# A nanobody against the helical face of FlgN

The nanobody covered a largely helical surface of the flagellar biosynthesis protein FlgN, where hydrophobic side chains lay among charged and polar ones. Every structure and every effect on binding described here was predicted by computation rather than measured.

Target sequence: MNEFITVIEDLTELFQELIQIEQTKLEAVKKNRITYVEDCMNKEQAAILKLRGLERKRELCQEKLGFEGDTFQVILSKISGEEHIMLKGMFNTLSDHVRLFQEINDSARTMIEINLHKINTAINNSQDGTKKDKKQWGGQL

Starting nanobody: QLQLVESGGGLVQAGGSMRLSCAASRNIFYYTMGWHRQAPGKQRELVAKISLAGTSYADSVKGRFTISRDNTKNTVYLQMNSLKVEDTAVYYCAAYTLAGMEPYWGQGTQVTVSS

In silico complex, binder last:
């Protein structure tokens, strides 16, 4: 239980970081600051790697607790008393952070798609002349 | 509000293959996406799911079904190989916010496997 609680807290903190990155990215796209957009995308990629690790840890914790494959709603139906109240609050906070992140990310993705030509042109003018992978950008959108 | 539309179902002979698609109205990269199925007179059951952490499958379909996604098209796929008559069901796409409180559901697509 304590390990599971720690993972949910770590996920919530990571999504707070992701929200800040997405807000900064959206502002940079609006101001056509290509270098700042690239910096935000690099930070987002690093955060996604952390997210993959935390999500795997969450799944392992749930398996150990007998909640393998369970949604938060199903987990709450199996727990009572003070643990139920605490976990409900933690799950709601995490869910709200995820939803806010998704909303801002959706806005940033839409704005990038509108300005895709400008961004791709700047990336393709890099001195090494290597093809920048447009699919890498699409994978994040 | 997230909307999900399944397609690709139909009639197929046992031993055959079929691919289902689930098109989402919004970006699904951070959702956990799942396929469920409901045979006549049975409860809806989880068949496969995909999240940032990876994929998982029901024991009855392991090695035969593969879930995947294309984030650029906001689409999730279920590749079904070596189909059995027991796989006959309505297949539903589901979207969960990171093990969220209530999933979004599609309308379903019928898969019928004949001998």
């Amino acid at each position: 239980m304590n390990e599971f609680i720690t993972v949910i807290e770590d996920l919530t903190e990571l999504f707070q970081e992701l929200i800040q990155i997405e807000q900064t990215k959206l502002e940079a796209v609006k101001k056509n600051r290509i270098t700042y957009v690239e910096d935000c995308m690099n930070k987002e990629q690093a955060a996604i790697l952390k997210l993959r690790g935390l999500e795997r840890k969450r799944e392992l914790c749930q398996e150990k607790l007998g909640f393998e494959g369970d949604t938060f709603q199903v987990i709450l139906s199996k727990i009572s008393g003070e643990e139920h109240i605490m976990l409900k609050g933690m799950f709601n906070t995490l869910s709200d952070h995820v939803r806010l992140f998704q909303e801002i990310n959706d806005s940033a993705r839409t704005m990038i798609e509108i300005n895709l030509h400008k961004i791709n042109t700047a990336i393709n003018n890099s001195q090494d002349g290597t093809k920048k992978d447009k699919k890498q950008w699409g994978g994040q959108l | 509000q997230l909307q999900l539309v399944e397609s690709g179902g139909g009639l197929v002979q046992a031993g055959g293959s079929m691919r289902l698609s689930c098109a989402a109205s919004r970006n699904i990269f951070y959702y956990t996406m799942g396929w469920h199925r409901q045979a006549p007179g049975k409860q809806r059951e989880l068949v496969a799911k995909i999240s940032l952490a990876g994929t998982s499958y029901a024991d009855s379909v392991k090695g035969r079904f593969t879930i995947s996604r294309d984030n650029t098209k906001n689409t999730v796929y279920l590749q079904m190989n070596s189909l059995k008559v027991e796989d006959t069901a309505v297949y539903y796409c589901a979207a969960y916010t990171l093990a969220g409180m209530e999933p979004y559901w599609g309308q379903g697509t019928q898969v019928t496997v004949s001998s």

Numbering runs sequentially along each chain, not by an antibody scheme. Each mutant was made from, and compared with, the working design, meaning the best nanobody so far.

## The three CDR loops

The mutant combining Y30R in CDR1 with A53R in CDR2 came out far behind the start in the prediction. Binder Tyr30 had hydrogen-bonded to target Glu44 and rested against Leu51 and Phe101, while binder Ala53 only grazed target Arg56 and Glu59. The mutant could not be placed reliably. Charge beside hydrophobic residues was a plausible cause, though either arginine could have been responsible.

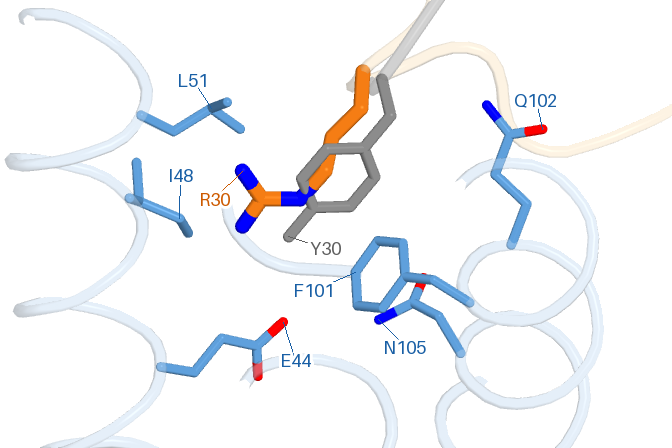
Y30R is shown near target Glu44, Leu51 and Phe101, with the old side chain gray, the new one orange and target residues blue. Dashes in these pictures mark polar contacts in a single prediction; the text goes by what most predictions agree on, which may be fewer bonds.

M101S in CDR3 made the modelled interaction stronger and entered the working design. The methionine had brushed target Phe72, and the serine lightly touched Thr71 and Phe72. Elsewhere, binder Asn27 lost its hydrogen bond to target Asn105, so the contacts did not explain the gain.

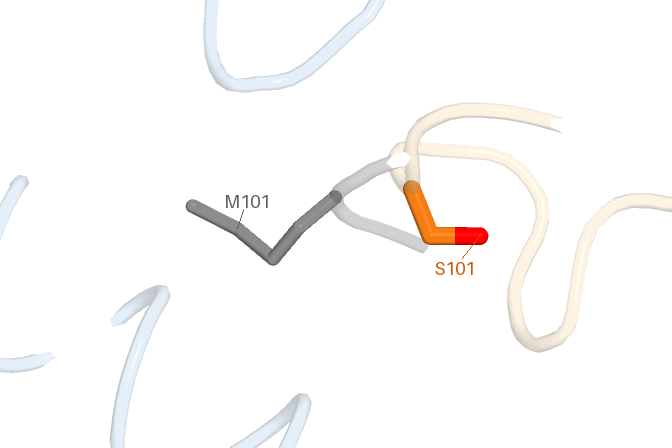
M101S is shown with no target residue close enough to draw.

A53F left the prediction about level and was not kept. Binder Ala53 now lay against target Glu55, whereas phenylalanine reached Leu51 and Arg52. Losses elsewhere, including the salt bridge from binder Arg26 to target Asp106, may have offset the new packing.

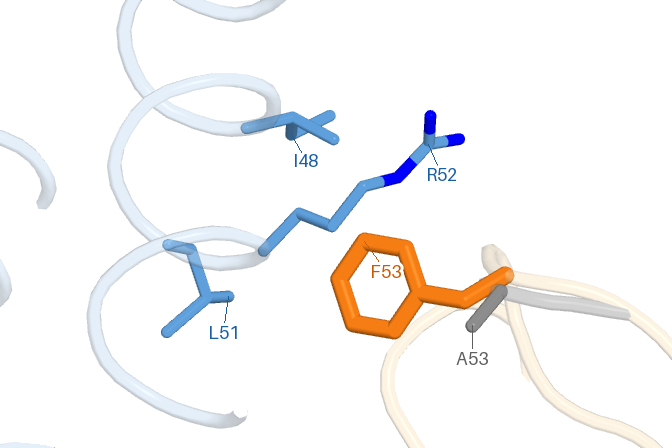
A53F appears beside target Ile48, Leu51 and Arg52.

Together, R26H and Y30S in CDR1 scored below the working design. They removed the arginine that paired with target Asp106 and the ring that covered Ile48, Leu51 and Phe101. No dependable binding geometry emerged, and either loss could have mattered.

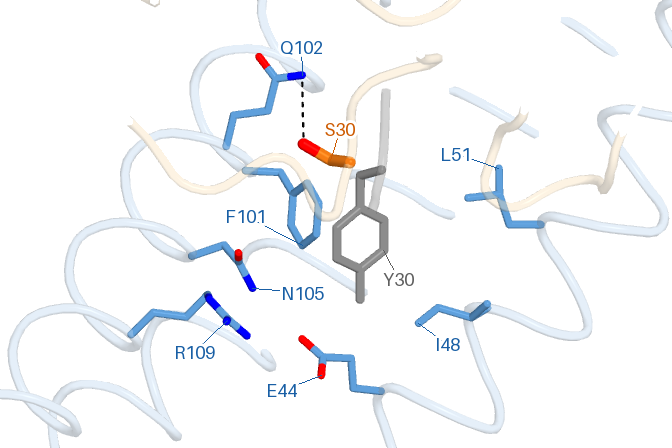
Y30S is drawn with target Glu44, Ile48, Leu51 and Phe101.

With A99G in CDR3, predicted binding was essentially unchanged, and alanine stayed. It had only skimmed target Glu55 and Arg58, while the glycine backbone hydrogen-bonded to Ser95. Binder Gly100, however, lost its backbone bond to target Phe72, suggesting an even trade.

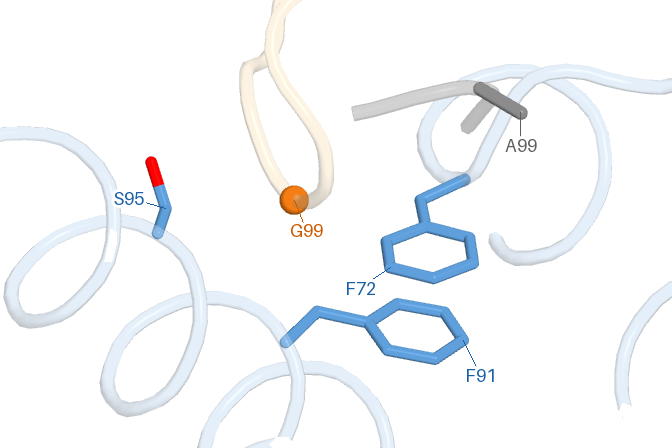
A99G is shown near target Phe72, Phe91 and Ser95.

The modelled interaction became much weaker with N27E and L98N. Binder Asn27 had leaned on target Arg109, and Leu98 in CDR3 had nestled among target Phe15, Phe72, Leu94 and Val98. A polar amide probably suited that hydrophobic patch poorly, but the mutant had no reliable pose and the two effects could not be separated.

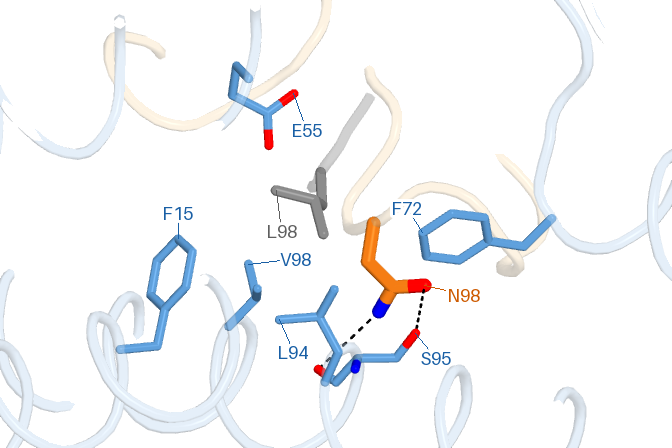
L98N appears among target Phe15, Phe72, Leu94 and Val98.

Y30N with G100N scored far below the working design and gave no trustworthy placement. Asparagine at binder position 30 presumably could not replace the ring's packing on target Ile48, Leu51 and Phe101. Replacing flexible Gly100 may also have disturbed its backbone bond to target Phe72.

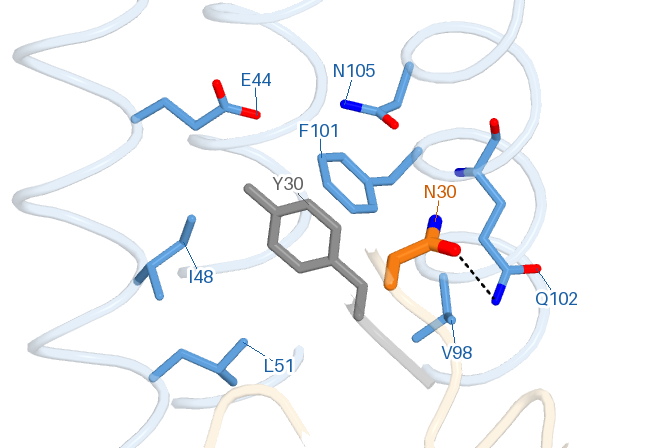
Y30N is shown facing target Ile48, Leu51 and Phe101.

Pairing A53F with G100I produced a near tie in the prediction, and neither was retained. The phenylalanine extended contact from target Glu55 to Leu51 and Arg52, while binder Tyr30 and Leu52 lost their hold on that leucine. The isoleucine merely grazed target Phe72, without glycine's backbone bond. Gains and losses apparently cancelled.

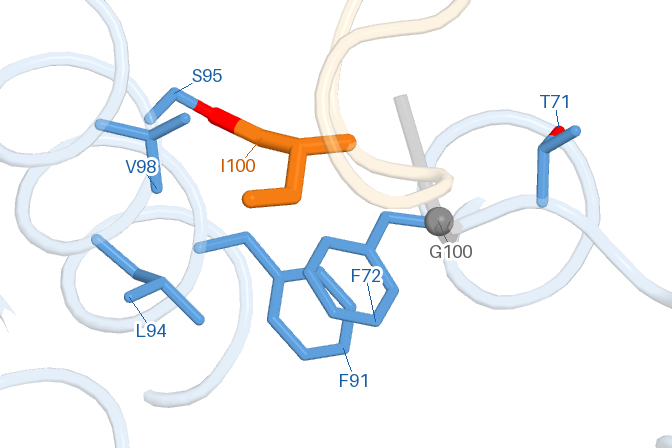
G100I is drawn near target Thr71, Phe72 and Phe91.

## Polar contacts and their hydrophobic neighbours

R26F alone fell far behind in the prediction, leaving the binder without a reliable position. Phenylalanine could not reproduce the salt bridge from binder Arg26 to target Asp106. This suggested that positive charge was valuable here, although the A53F mutant had lost the bridge without penalty while keeping the arginine.

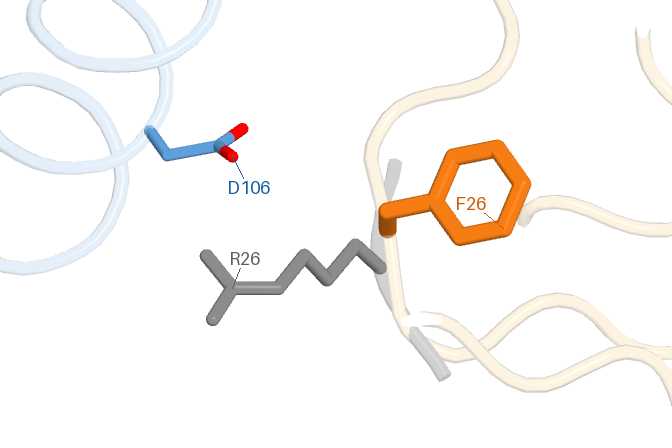
R26F is shown with target Asp106.

T97S in CDR3 came out ahead in the prediction and was carried forward. The threonine had made a backbone hydrogen bond to target Gln102, whereas serine made no lasting target contact. Removing a branched side chain might have eased the loop's conformation, but the contacts offered no explanation.

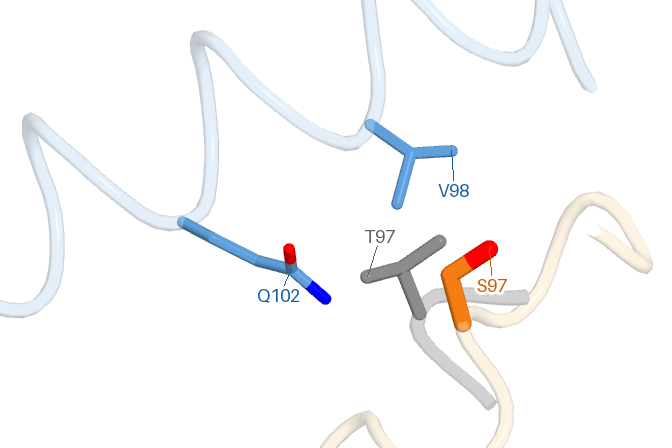
T97S appears near target Val98 and Gln102.

L52E in CDR2 greatly weakened the modelled interaction. Leucine had packed against target Leu51 and Arg52, but glutamate scarcely reached Ile48 and Arg52. Binder Phe29 and Tyr30 also lost packing on target Ile48 and Leu51, respectively. Despite the nearby arginine, this spot seemed to need hydrophobic surface more than an opposite charge.

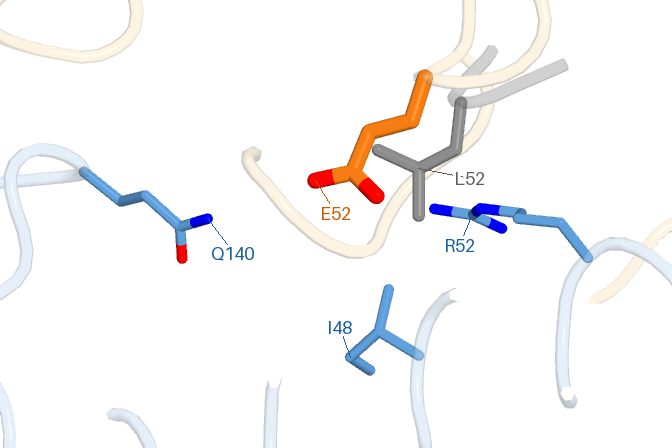
L52E is drawn with target Ile48, Arg52 and Gln140.

## The patch around target Leu51 and its charged border

Y30V scored about even with the working design and was set aside. The pose shifted, and valine met target Phe15, Val98 and Phe101, giving up tyrosine's contacts with Glu44, Ile48 and Leu51. Binder Phe29 took up packing on target Leu51. A smaller hydrophobic residue therefore seemed acceptable, and the tyrosine's hydrogen bond dispensable.

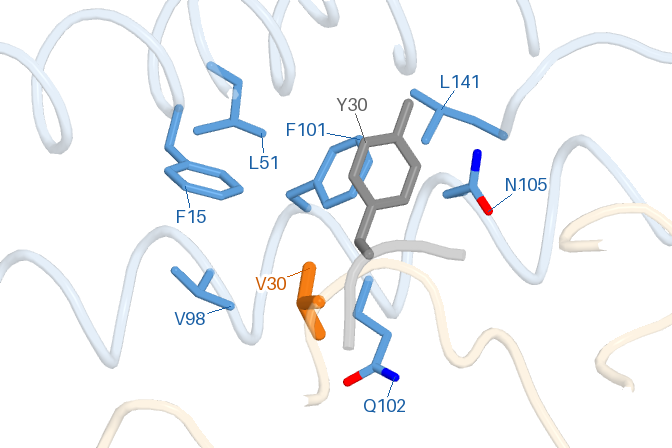
Y30V is shown among target Phe15, Leu51, Val98 and Phe101.

Y30F and A53T together strengthened the modelled interaction, and both joined the working design. Binder Phe30 gave up the bond to target Glu44, kept the packing on Ile48, Leu51 and Phe101, and reached Leu141. Binder Thr53 retained alanine's contacts with target Glu55 and Arg56, adding a backbone hydrogen bond to Arg56, plus packing and a hydrogen bond with Glu59. A small hydroxyl side chain plausibly suited that charged stretch, but neither change was tested alone.

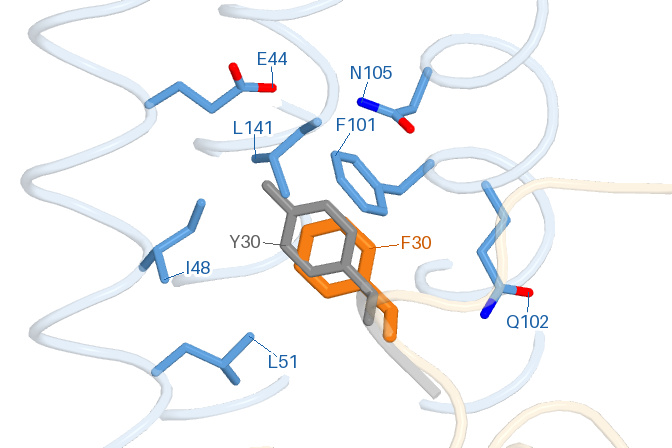
Y30F appears with target Ile48, Leu51, Phe101 and Leu141.

## CDR3 and the flanking loops

The mutant carrying M33V and G100Y scored above the working design and replaced it. Neither methionine nor valine at CDR1 position 33 steadily touched the target, and by now neither did binder Gly100. Tyr100 lay against target Glu55, Arg58 and Phe72, hydrogen-bonded to the two charged residues, and restored the backbone bond with Phe72. These contacts offered a possible reason for the gain, though Val33 could have acted within the nanobody.

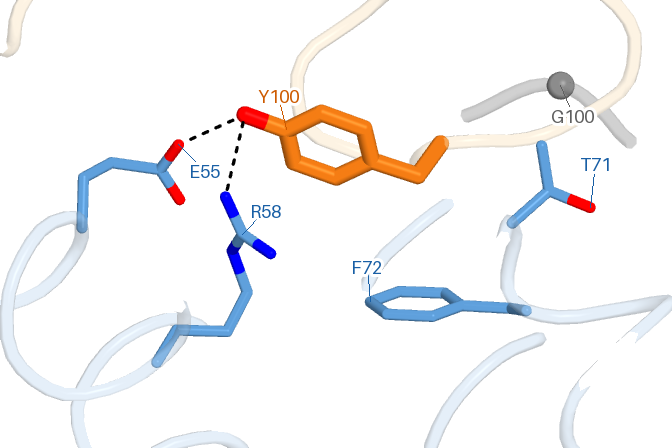
G100Y is shown beside target Glu55, Arg58, Thr71 and Phe72.

On its own, N27E made the modelled interaction far weaker. Glutamate still lay against target Arg109 but lacked asparagine's hydrogen bond to Asn105. Across the interface, binder Tyr100 lost its contacts with target Arg58 and its packing on Glu55. Because the Asn105 bond had been absent from an earlier working design, the added charge or length may have mattered more than that bond.

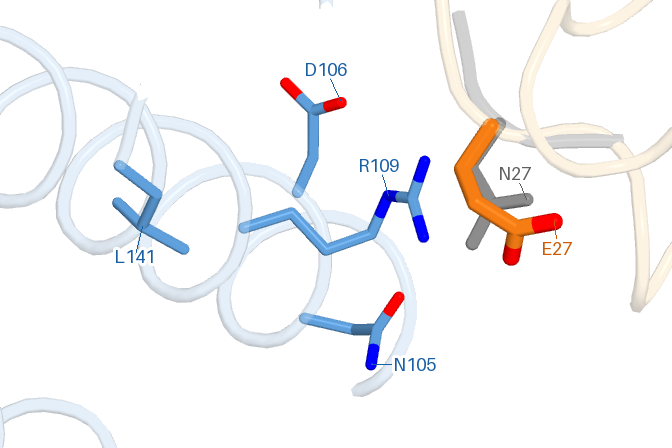
N27E is drawn near target Asn105, Asp106 and Arg109.

F30Y with Y100S made little difference to the prediction and was not adopted. Binder Tyr30 regained its bond to target Glu44, while Ser100 kept none of the tyrosine's contacts. New hydrogen bonds from binder Ser97 to target Gln102 and from binder Leu98 to target Ser95 may have compensated. Tyr100 thus did not appear essential.

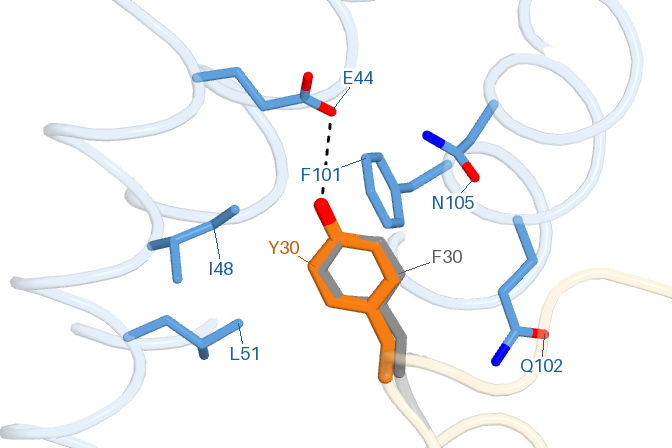
F30Y is shown with target Glu44, Ile48, Leu51 and Phe101.

T53I combined with L98G landed far behind in the prediction. Isoleucine preserved threonine's packing on target Glu55, Arg56 and Glu59, but not its hydrogen bonds. Glycine lost leucine's contacts with target Phe15 and Leu51. Either the missing polar bonds or the vacated hydrophobic patch could have accounted for the drop.

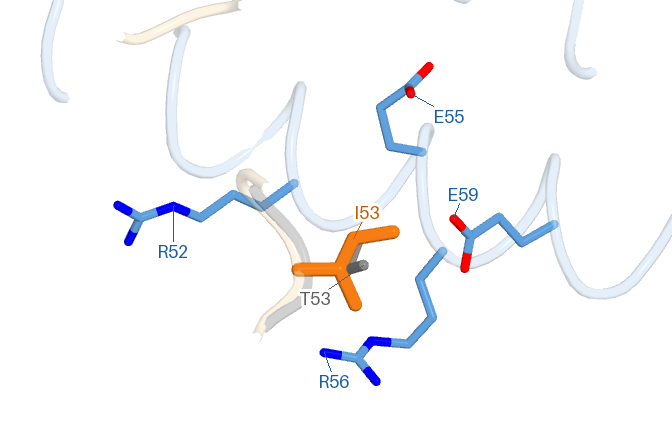
T53I appears beside target Arg52, Glu55, Arg56 and Glu59.

## The whole interface

The best design carried Y30F, M33V, A53T, T97S, G100Y and M101S. It came out far ahead of the start in the prediction, with a confidently modelled interface.

Final nanobody: QLQLVESGGGLVQAGGSMRLSCAASRNIFFYTVGWHRQAPGKQRELVAKISLTGTSYADSVKGRFTISRDNTKNTVYLQMNSLKVEDTAVYYCAAYSLAYSEPYWGQGTQVTVSS

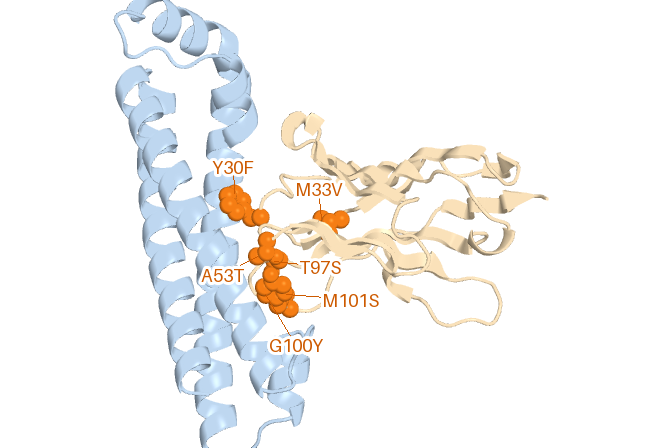
The final complex is shown with the target pale blue, the binder pale orange and side chains that differ from the start as orange spheres.

The predictions favored a hydrophobic centre, with binder Phe29, Phe30, Leu52 and Leu98 covering target Phe15, Ile48, Leu51 and Phe101. Binder position 30 accepted phenylalanine, tyrosine or valine. Around that centre, they favored specific polar partners: binder Arg26 for target Asp106, neutral Asn27 for target Asn105, and Thr53 for target Arg56 and Glu59, though the threonine was never tested alone. In CDR3, serine was preferred at 97 and 101 for reasons the contacts left unclear, while Tyr100 was well connected but seemed replaceable.

The clearest changes to avoid were phenylalanine at binder position 26 and glutamate at 27 or 52, even with a target arginine nearby. On the less direct evidence of paired changes, the predictions also disfavored arginine, serine or asparagine at 30, and asparagine or glycine in place of Leu98.